# Mutating a nanobody against a bacterial MmcQ/YjbR family protein

Target, a bacterial MmcQ/YjbR family DNA-binding protein: MTADEFRNLALELPGAEERSHMDHPDFRVGGKIFATLGPGEEWGMVKLTPDQQATFVEAEPEAFEPVKGGWGLKGATRVNLDTAREPGVVRALDAAWRNTAPKSLIQKYDRR

Starting nanobody (both chains are numbered sequentially): EVQLVESGGGLVQAGGSLRLSCVASGIDFSEADLAWYRQPPGNERDWVATIVDSTTDYADSVKGRFTVSRDNAKNTLYLQMNSLEPEDTATYYCWDFDDNIWGQGTLVTVSS

A model of the two together, with the target as the first chain:
């Protein structure tokens, strides 16, 4: 998928807003980051728990891998946009959003 | 409210050494996950080194030559660069993972 497709999927989530600093886009809910696009827009990142990361990496190892530099140990997960498929990315973005969003917003979303 | 300010860049001969500093404010520095990135002229920002909790990690191109460290009393991240090569010429940035905030950068020029 493309970076624009990833961006659009992130922004479809309730309360999601895009910010950027030094041409490094991030996606926030409640002021906190749940996903980013890399500065070159060749890969994305989703903030998962370590248990969630293991599940995504096991299911689609070509698309998901831990972020290098120690952040991967905390669950930060790189999304290879060239090999990632939309259904997997939708699930990953939903999980990251649920880890980050206010509980009341999650409840409203779930009742739709 | 989060600010990162790099310093210590300059012109150095190949084989030389330099120590960069990044002073942080507006964050809980002892809990922060911080990194050094660099942007060679006309290129993308590349990861250099990370310090996450007590774990350090390095890009392959700098392993054995660069050392990242921090002084929590001074809210300062350091990058010790030894055996510098012309390919190390770049603007060096400090990055705060959780807030997606970059410093303004400090230029390192390595002459042959």
């Amino acid at each position: 998928m493309t970076a624009d497709e990833f961006r659009n999927l992130a922004l479809e989530l309730p309360g999601a807003e895009e910010r950027s600093h030094m041409d490094h886009p991030d996606f926030r809910v409640g002021g906190k980051i749940f996903a980013t696009l890399g500065p070159g827009e060749e890969w994305g990142m989703v903030k998962l728990t370590p248990d969630q990361q293991a599940t995504f990496v096991e299911a689609e190892p070509e698309a998901f891998e831990p972020v290098k530099g120690g952040w991967g140990l905390k669950g930060a997960t790189r999304v290879n946009l060239d090999t990632a498929r939309e259904p997997g990315v939708v699930r990953a973005l939903d999980a990251a959003w649920r880890n980050t969003a206010p509980k009341s917003l999650i409840q409203k979303y779930d009742r739709r | 409210e989060v600010q990162l300010v790099e310093s210590g860049g300059g012109l150095v001969q190949a084989g030389g050494s330099l120590r960069l500093s990044c002073v942080a404010s507006g964050i809980d520095f002892s809990e922060a996950d911080l990194a050094w990135y660099r942007q060679p002229p006309g290129n993308e920002r590349d990861w250099v080194a990370t310090i996450v909790d007590s774990t350090t990690d390095y890009a392959d191109s700098v392993k054995g030559r660069f050392t990242v460290s921090r002084d929590n009393a001074k809210n300062t991240l350091y990058l010790q660069m030894n055996s510098l090569e012309p390919e190390d010429t770049a603007t060096y940035y400090c990055w705060d993972f959780d807030d997606n905030i970059w410093g303004q950068g400090t230029l390192v020029t390595v002459s042959s």

All structures and binding outcomes described here were computed predictions, not measurements.

## Step 1: p.Asp99Gly

The CDR3 mutation p.Asp99Gly ranked far worse than the starting design, which remained the baseline. Asp99 had hydrogen-bonded to target Arg28 through its backbone. Glycine can do the same, so that contact did not explain why the variant could not be placed reliably on the target.

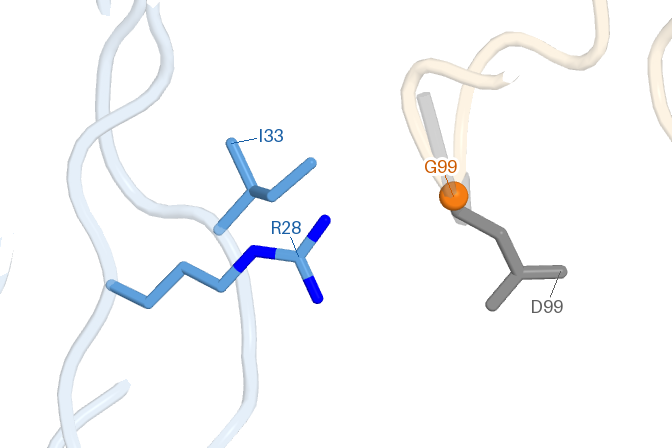
The p.Asp99Gly site with target Arg28 and Ile33, showing the old side chain in gray, the new residue in orange and the target in blue. In every panel, a dashed line is a polar contact in that particular model; some don't hold up in repeat predictions, and the text doesn't count them.

## Step 2: p.Asp33Tyr and p.Val52Pro

Together, p.Asp33Tyr in CDR1 and p.Val52Pro in CDR2 were computed to be strongly unfavorable. Asp33 had formed a salt bridge with target Lys74 and touched Trp71, while Val52 lay against target Gly70, Trp71 and Lys74. No dependable complex emerged, perhaps because of the lost charge or proline's backbone constraints.

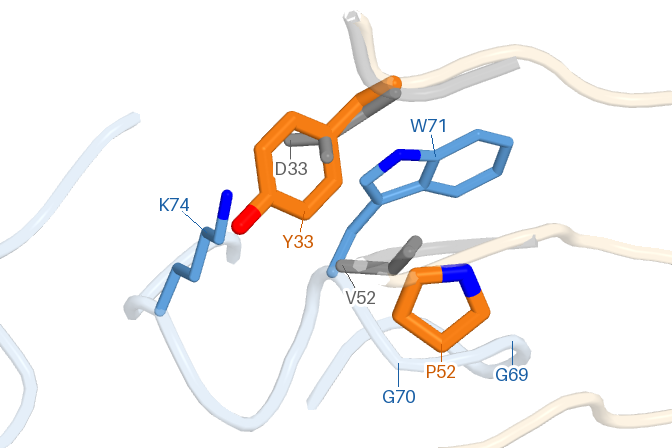
The p.Asp33Tyr and p.Val52Pro variant overlaid on the baseline pose, with target Gly69, Gly70, Trp71 and Lys74.

## Step 3: p.Asp57His

In CDR2, p.Asp57His underperformed in silico. Histidine kept aspartate's contact with target Gly69 and added Gly70. Elsewhere, however, binder Arg45 lost its hydrogen bond to the target Met22 backbone, binder Tyr93 left that methionine, and binder Trp95 left target His24. These losses may have outweighed the local gain.

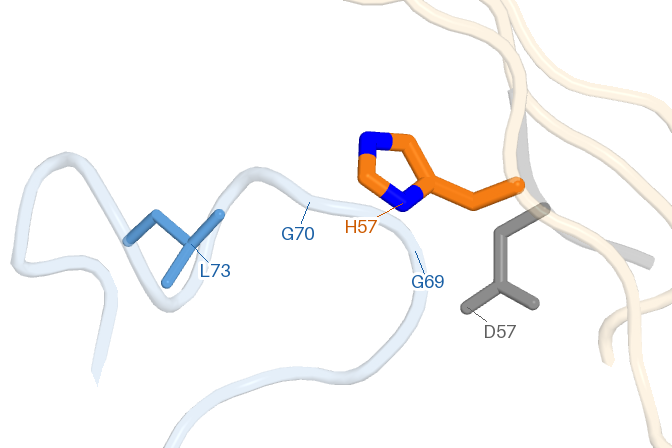
The p.Asp57His site with target Gly69, Gly70 and Leu73.

## Step 4: p.Asp33Ala

The CDR1 mutation p.Asp33Ala ranked far worse than the baseline, leaving the binding mode uncertain. Alanine could not replace the salt bridge to target Lys74 and offered less surface to Trp71, suggesting that the aspartate helped anchor this loop.

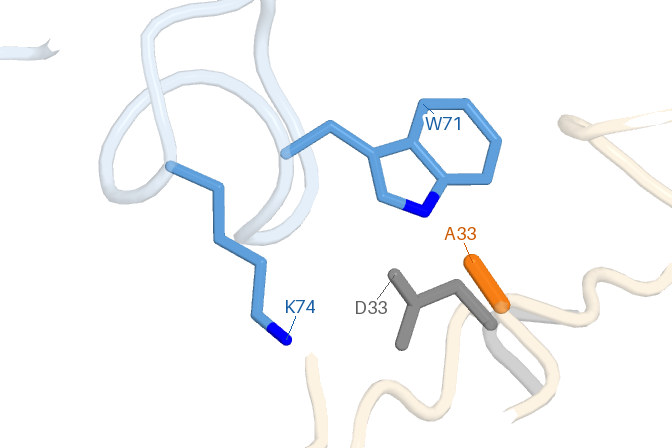
The p.Asp33Ala site with target Trp71 and Lys74.

## Step 5: p.Val52Ser and p.Trp95Met

Combining p.Val52Ser in CDR2 with p.Trp95Met in CDR3 gave a design that greatly underperformed in silico. Both original residues had touched target Trp71, with Val52 also reaching Gly70 and Lys74, and Trp95 reaching His24. The variant had no convincing placement. Reduced nonpolar surface was a plausible cause, though neither mutation was isolated.

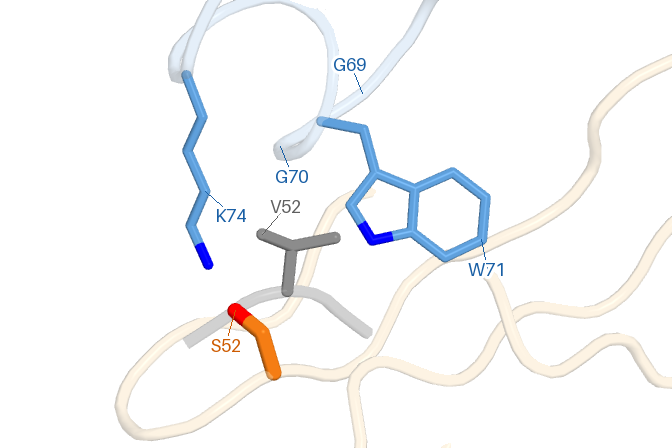
The p.Val52Ser site with target Gly69, Gly70, Trp71 and Lys74.

## Step 6: p.Phe97Asp

In CDR3, p.Phe97Asp was computed to be highly unfavorable. The phenyl ring had nestled among target Met45, Lys47, Trp71 and Ala76, and without it the complex could not be modelled with confidence. Burying a carboxylate in this largely nonpolar patch was probably costly.

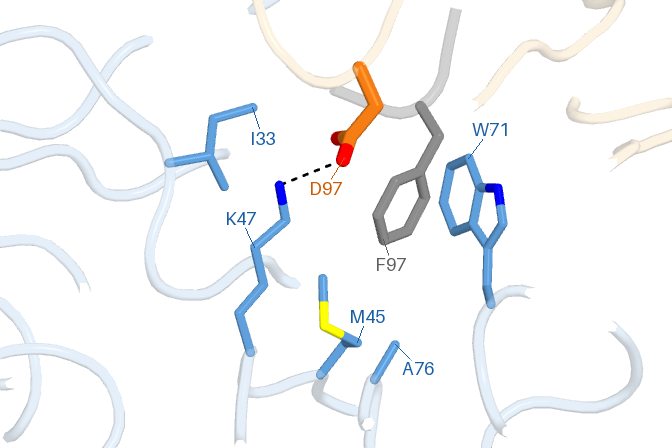
The p.Phe97Asp site with target Ile33, Met45, Lys47, Trp71 and Ala76.

## Step 7: p.Asp53Thr and p.Phe97Thr

The pair p.Asp53Thr in CDR2 and p.Phe97Thr in CDR3 ranked far worse and gave no reliable arrangement. Threonine lacked both the charge that had paired Asp53 with target Lys74 and the ring that Phe97 had presented to target Trp71. Either loss could have mattered.

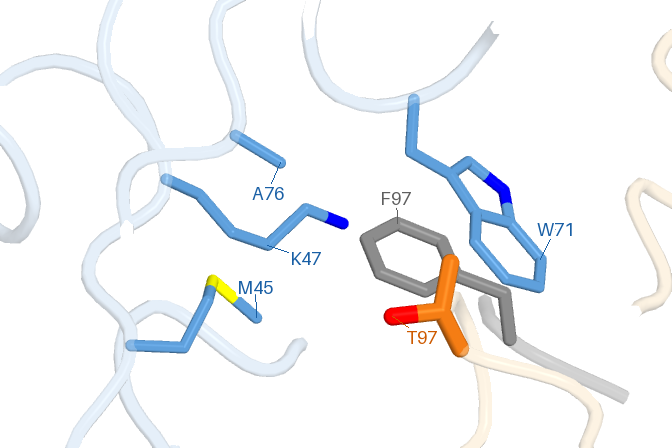
The p.Phe97Thr site with target Met45, Lys47, Trp71 and Ala76.

## Step 8: p.Asp57Tyr and p.Asn100Ala

With p.Asp57Tyr in CDR2 and p.Asn100Ala in CDR3, the nanobody underperformed severely in silico, and its position became uncertain. Asp57 had rested on target Gly69, whereas Asn100 had hydrogen-bonded to target His24 and Asp26. Removing the amide seemed the likelier cause, although the pair could not establish that.

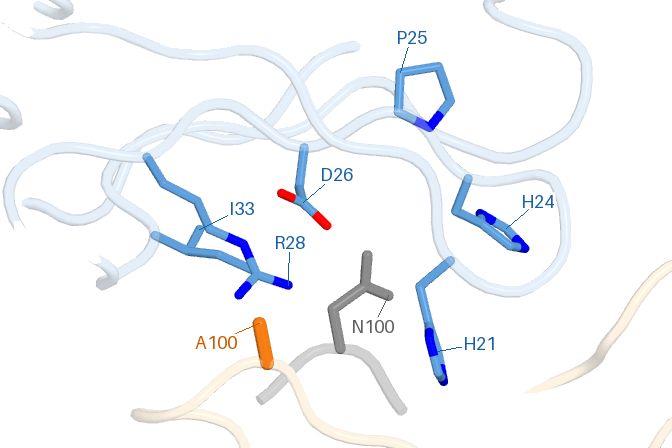
The p.Asn100Ala site with target residues including His24, Pro25 and Asp26.

## Step 9: p.Thr50Asp and p.Ser54Asp

The CDR2 mutations p.Thr50Asp and p.Ser54Asp ranked better, and both entered the baseline. Thr50 had touched target Gly69 and Trp71; Asp50 kept the Gly69 contact and hydrogen-bonded to the Gly70 backbone. Position 54 made no lasting contact before or after.

In the framework, binder Glu44 and Asp46 gained salt bridges to target Arg78 and Lys68, respectively, and binder Trp102 met target Pro39. The new interactions may have offset the loss of binder Arg45's hydrogen bond to target Met22 and of packing by binder Val52 on Lys74 and binder Asp57 on Gly69.

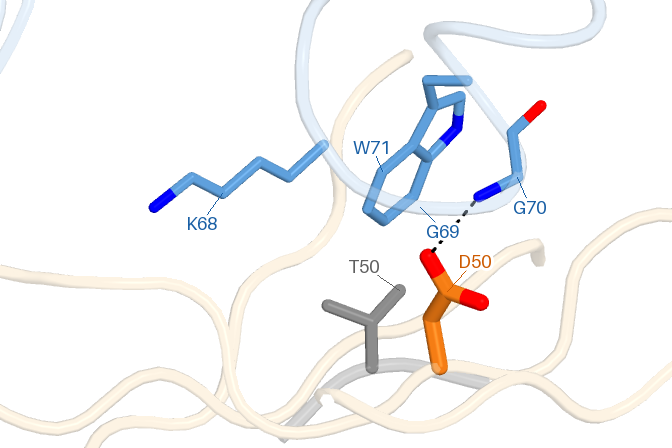
The p.Thr50Asp site with target Lys68, Gly69, Gly70 and Trp71.

## Step 10: p.Asp50Arg and p.Asp57Glu

Against the new baseline, p.Asp50Arg with p.Asp57Glu in CDR2 was computed to be very unfavorable, yielding no trustworthy complex. Asp57 had only grazed the target, but Asp50 had bonded to the target Gly70 backbone. Arginine's bulky side chain could not accept that hydrogen bond and might have repelled target Lys68.

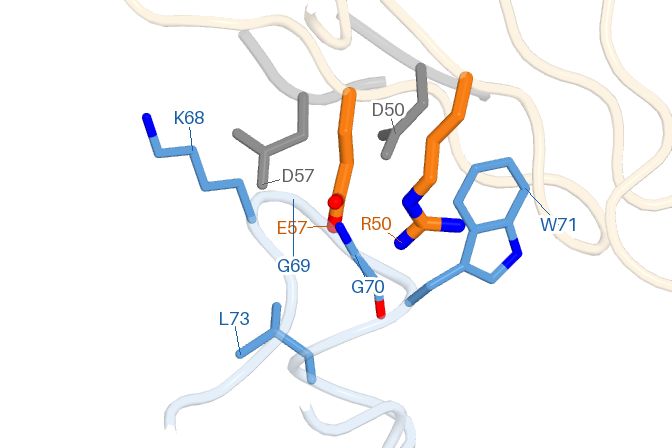
The p.Asp50Arg and p.Asp57Glu sites with target Lys68, Gly69, Gly70, Trp71 and Leu73.

## Step 11: p.Leu34Met and p.Phe97Ser

Pairing p.Leu34Met in CDR1 with p.Phe97Ser in CDR3 ranked worse. Position 34 just brushed target Trp71 either way. Ser97 touched and hydrogen-bonded to Trp71 but gave up phenylalanine's contacts with target Met45, Lys47 and Ala76. Binder Asp98 also lost its salt bridge to Lys47, and binder Asp50 its packing on Gly69. The new bond apparently did not compensate.

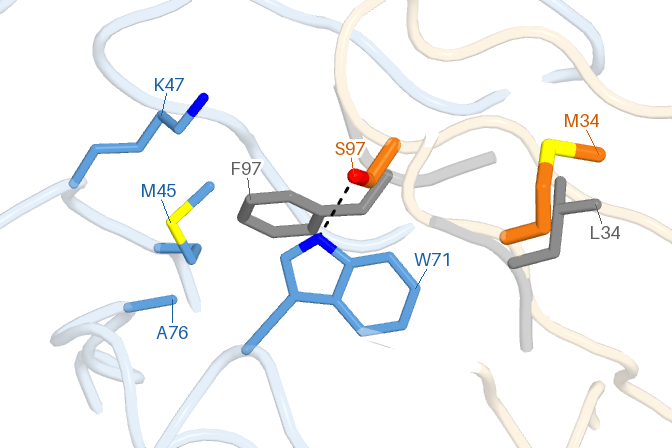
The p.Phe97Ser and p.Leu34Met sites with target Met45, Lys47, Trp71 and Ala76.

## Step 12: p.Trp95Leu

The CDR3 mutation p.Trp95Leu outperformed the baseline in silico and was carried forward. Leucine lay against target Trp71, as tryptophan had. A smaller hydrophobic side chain seemed sufficient here, but the unchanged contacts did not explain the gain.

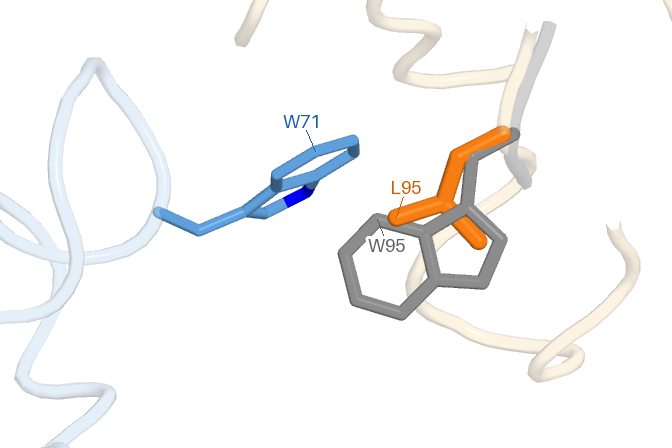
The p.Trp95Leu site with target Trp71.

## Step 13: p.Asn100Gln

In CDR3, p.Asn100Gln ranked far worse. Asparagine had hydrogen-bonded to target Asp26 and the His24 backbone, whereas glutamine settled against target Ile33 and Thr36. Binder Asp33, Ala35 and Val52 also lost their packing on target Trp71. An extra methylene apparently put the amide out of register with its partners.

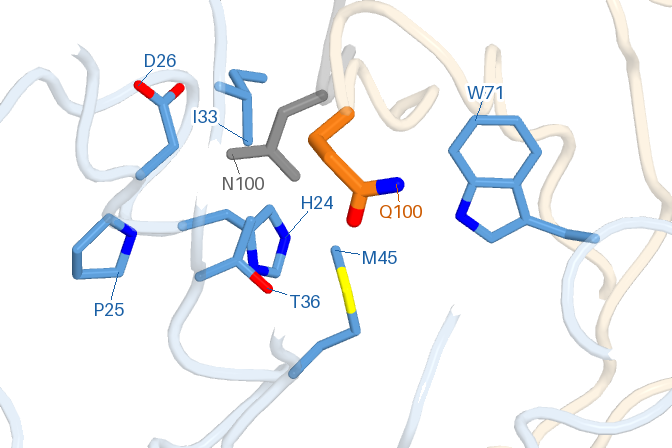
The p.Asn100Gln site with target residues including His24, Asp26, Ile33 and Thr36.

## Step 14: p.Asp53Leu and p.Asp98Glu

The combination of p.Asp53Leu in CDR2 and p.Asp98Glu in CDR3 was computed to be unfavorable. Leu53 made no stable contact, abandoning aspartate's packing and salt bridge with target Lys74. Glu98 kept the bridge to target Lys47 and reached Lys74 too, but this seemed an inadequate replacement.

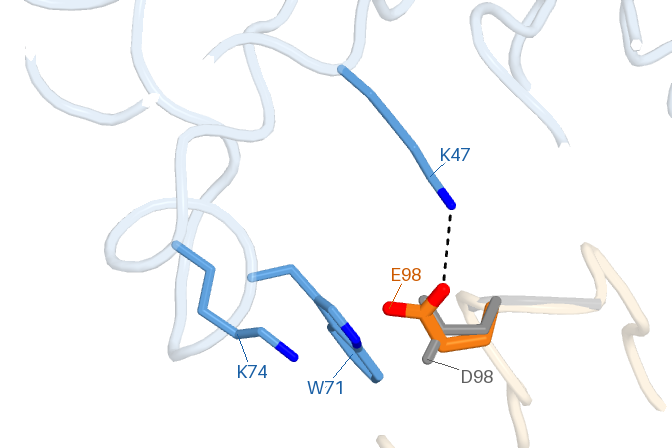
The p.Asp98Glu site with target Lys47, Trp71 and Lys74.

## Step 15: p.Asp57Tyr and p.Asp99Gly

With p.Asp57Tyr in CDR2 and p.Asp99Gly in CDR3, the design ranked better and became the baseline. Tyrosine lay against target Gly70 and Leu73, which aspartate had only skimmed, and Gly99 preserved the backbone hydrogen bond to target Arg28. Binder Val52 regained target Lys74, although it and binder Asp33 and Ala35 lost their packing on Trp71.

The ring's added surface may have helped, but neither mutation could be credited alone. Both had appeared in much poorer designs, in steps 1 and 8, suggesting that the surrounding sequence mattered.

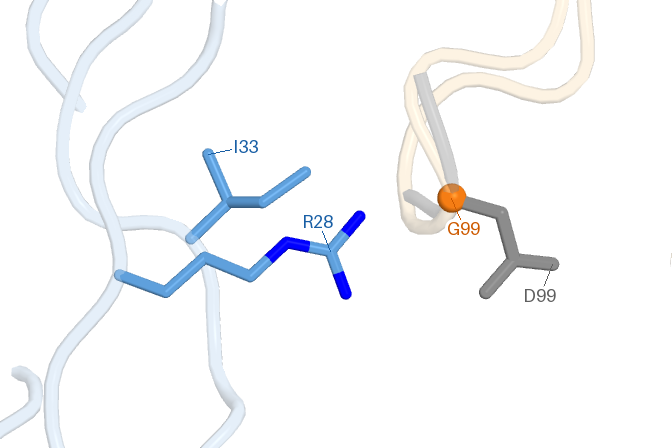
The p.Asp99Gly site with target Arg28 and Ile33.

## Step 16: p.Tyr57Trp and p.Asn100Glu

Together, p.Tyr57Trp in CDR2 and p.Asn100Glu in CDR3 underperformed by a wide margin in silico. Trp57 retained target Gly70 and Leu73. Glu100 traded the hydrogen bonds to target His24 and Asp26 for contact with Ile33, possibly repelled by Asp26. The links from binder Glu44, Arg45 and Gly99 to target Arg78, Pro39 and Arg28, respectively, also disappeared.

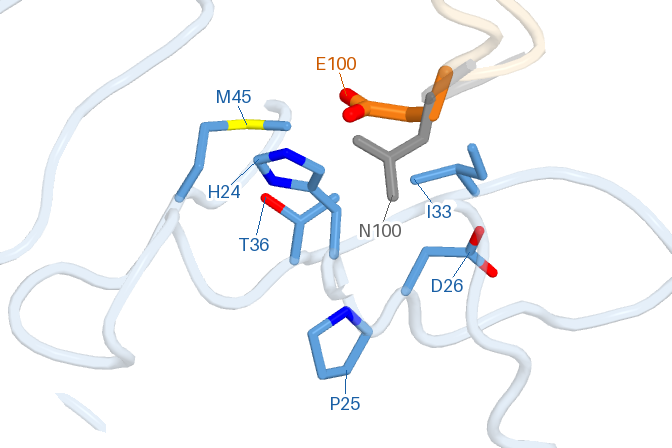
The p.Asn100Glu site with target residues including His24, Asp26 and Ile33.

## Step 17: p.Phe97Val and p.Asn100Arg

The CDR3 pair p.Phe97Val and p.Asn100Arg was computed to be strongly unfavorable. Valine still touched target Trp71. Arg100 formed a salt bridge with target Asp26 and bonded to His24 through its own backbone, but brought positive charge near target Arg28. Binder Glu44 lost target Arg78 while escaping the like charge of Glu42, and binder Arg45 lost target Pro39. Repulsion and lost framework contacts may have outweighed the new bridge.

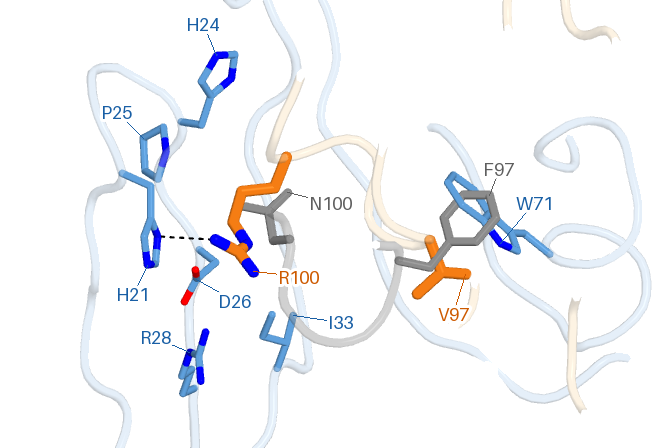
The p.Asn100Arg and p.Phe97Val sites with target residues including His24, Asp26, Arg28 and Trp71.

## Step 18: p.Phe97Tyr and p.Ile101Ser

A design carrying p.Phe97Tyr and p.Ile101Ser in CDR3 ranked worse. Tyrosine maintained contact with target Trp71, and binder Val52 regained it. Serine, however, lost isoleucine's packing against target His21 and scarcely reached Arg19, suggesting that position 101 needed more nonpolar bulk.

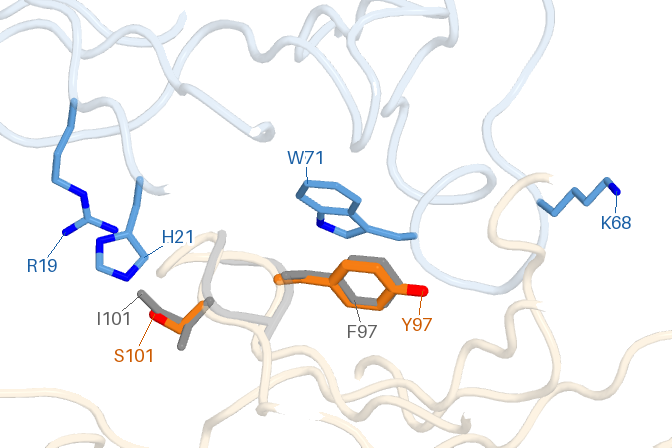
The p.Phe97Tyr and p.Ile101Ser sites with target Arg19, His21, Lys68 and Trp71.

## Step 19: p.Phe97Tyr and p.Ile101Val

Combined with p.Ile101Val in CDR3, p.Phe97Tyr underperformed in silico. Tyr97 kept target Trp71, but valine lost His21 and only grazed Arg19, while binder Arg45 left target Pro39. Isoleucine's reach may have mattered, although the tyrosine shared with step 18 could also have been responsible.

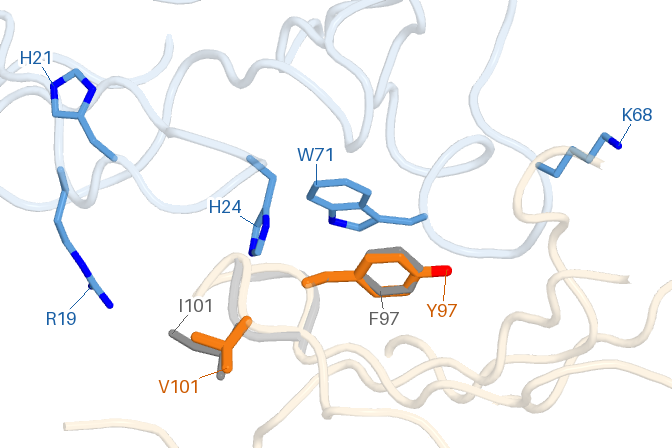
The p.Phe97Tyr and p.Ile101Val sites with target residues including Arg19, His21 and Trp71.

## The final design and what the predictions favored

The best design came from step 15 and ranked far better than the start. It carried p.Thr50Asp, p.Ser54Asp, p.Asp57Tyr, p.Trp95Leu and p.Asp99Gly, and its interface was predicted with confidence.

Final sequence: EVQLVESGGGLVQAGGSLRLSCVASGIDFSEADLAWYRQPPGNERDWVADIVDDTTYYADSVKGRFTVSRDNAKNTLYLQMNSLEPEDTATYYCLDFDGNIWGQGTLVTVSS

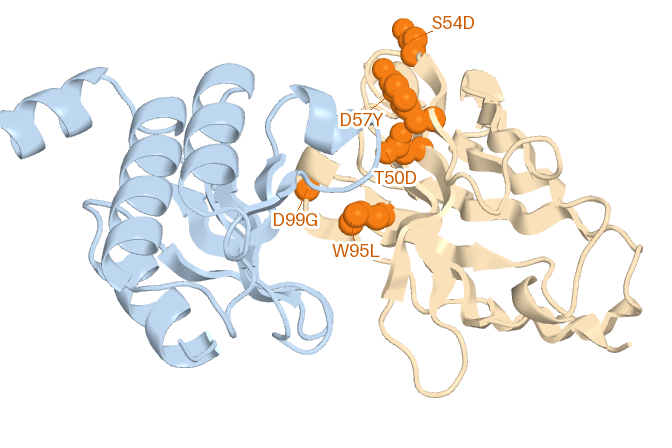
The whole final complex, with the target in pale blue, the binder in pale orange and side chains that differ from the start as orange spheres.

The predictions favored acidic binder residues facing the target's positive charges: Asp33 and Asp53 at Lys74, Asp98 at Lys47, and framework Glu44 and Asp46 at Arg78 and Lys68. Around target Gly69 to Leu73, they favored a hydrogen-bond acceptor at binder position 50, alongside packing from Trp47, Val52 and Tyr57.

In CDR3, the preferred residues were leucine over tryptophan at 95, phenylalanine at 97 against target Trp71, asparagine's short amide at 100 for target His24 and Asp26, and isoleucine at 101 against target His21. The predictions argued against removing the acids facing Lys74, placing arginine at 50, putting small or polar residues at 97, shortening Ile101 or replacing Asn100, even with glutamine. Because many mutations came in pairs, these cautions were firmest at positions 33, 97 and 100, where single mutations supported them.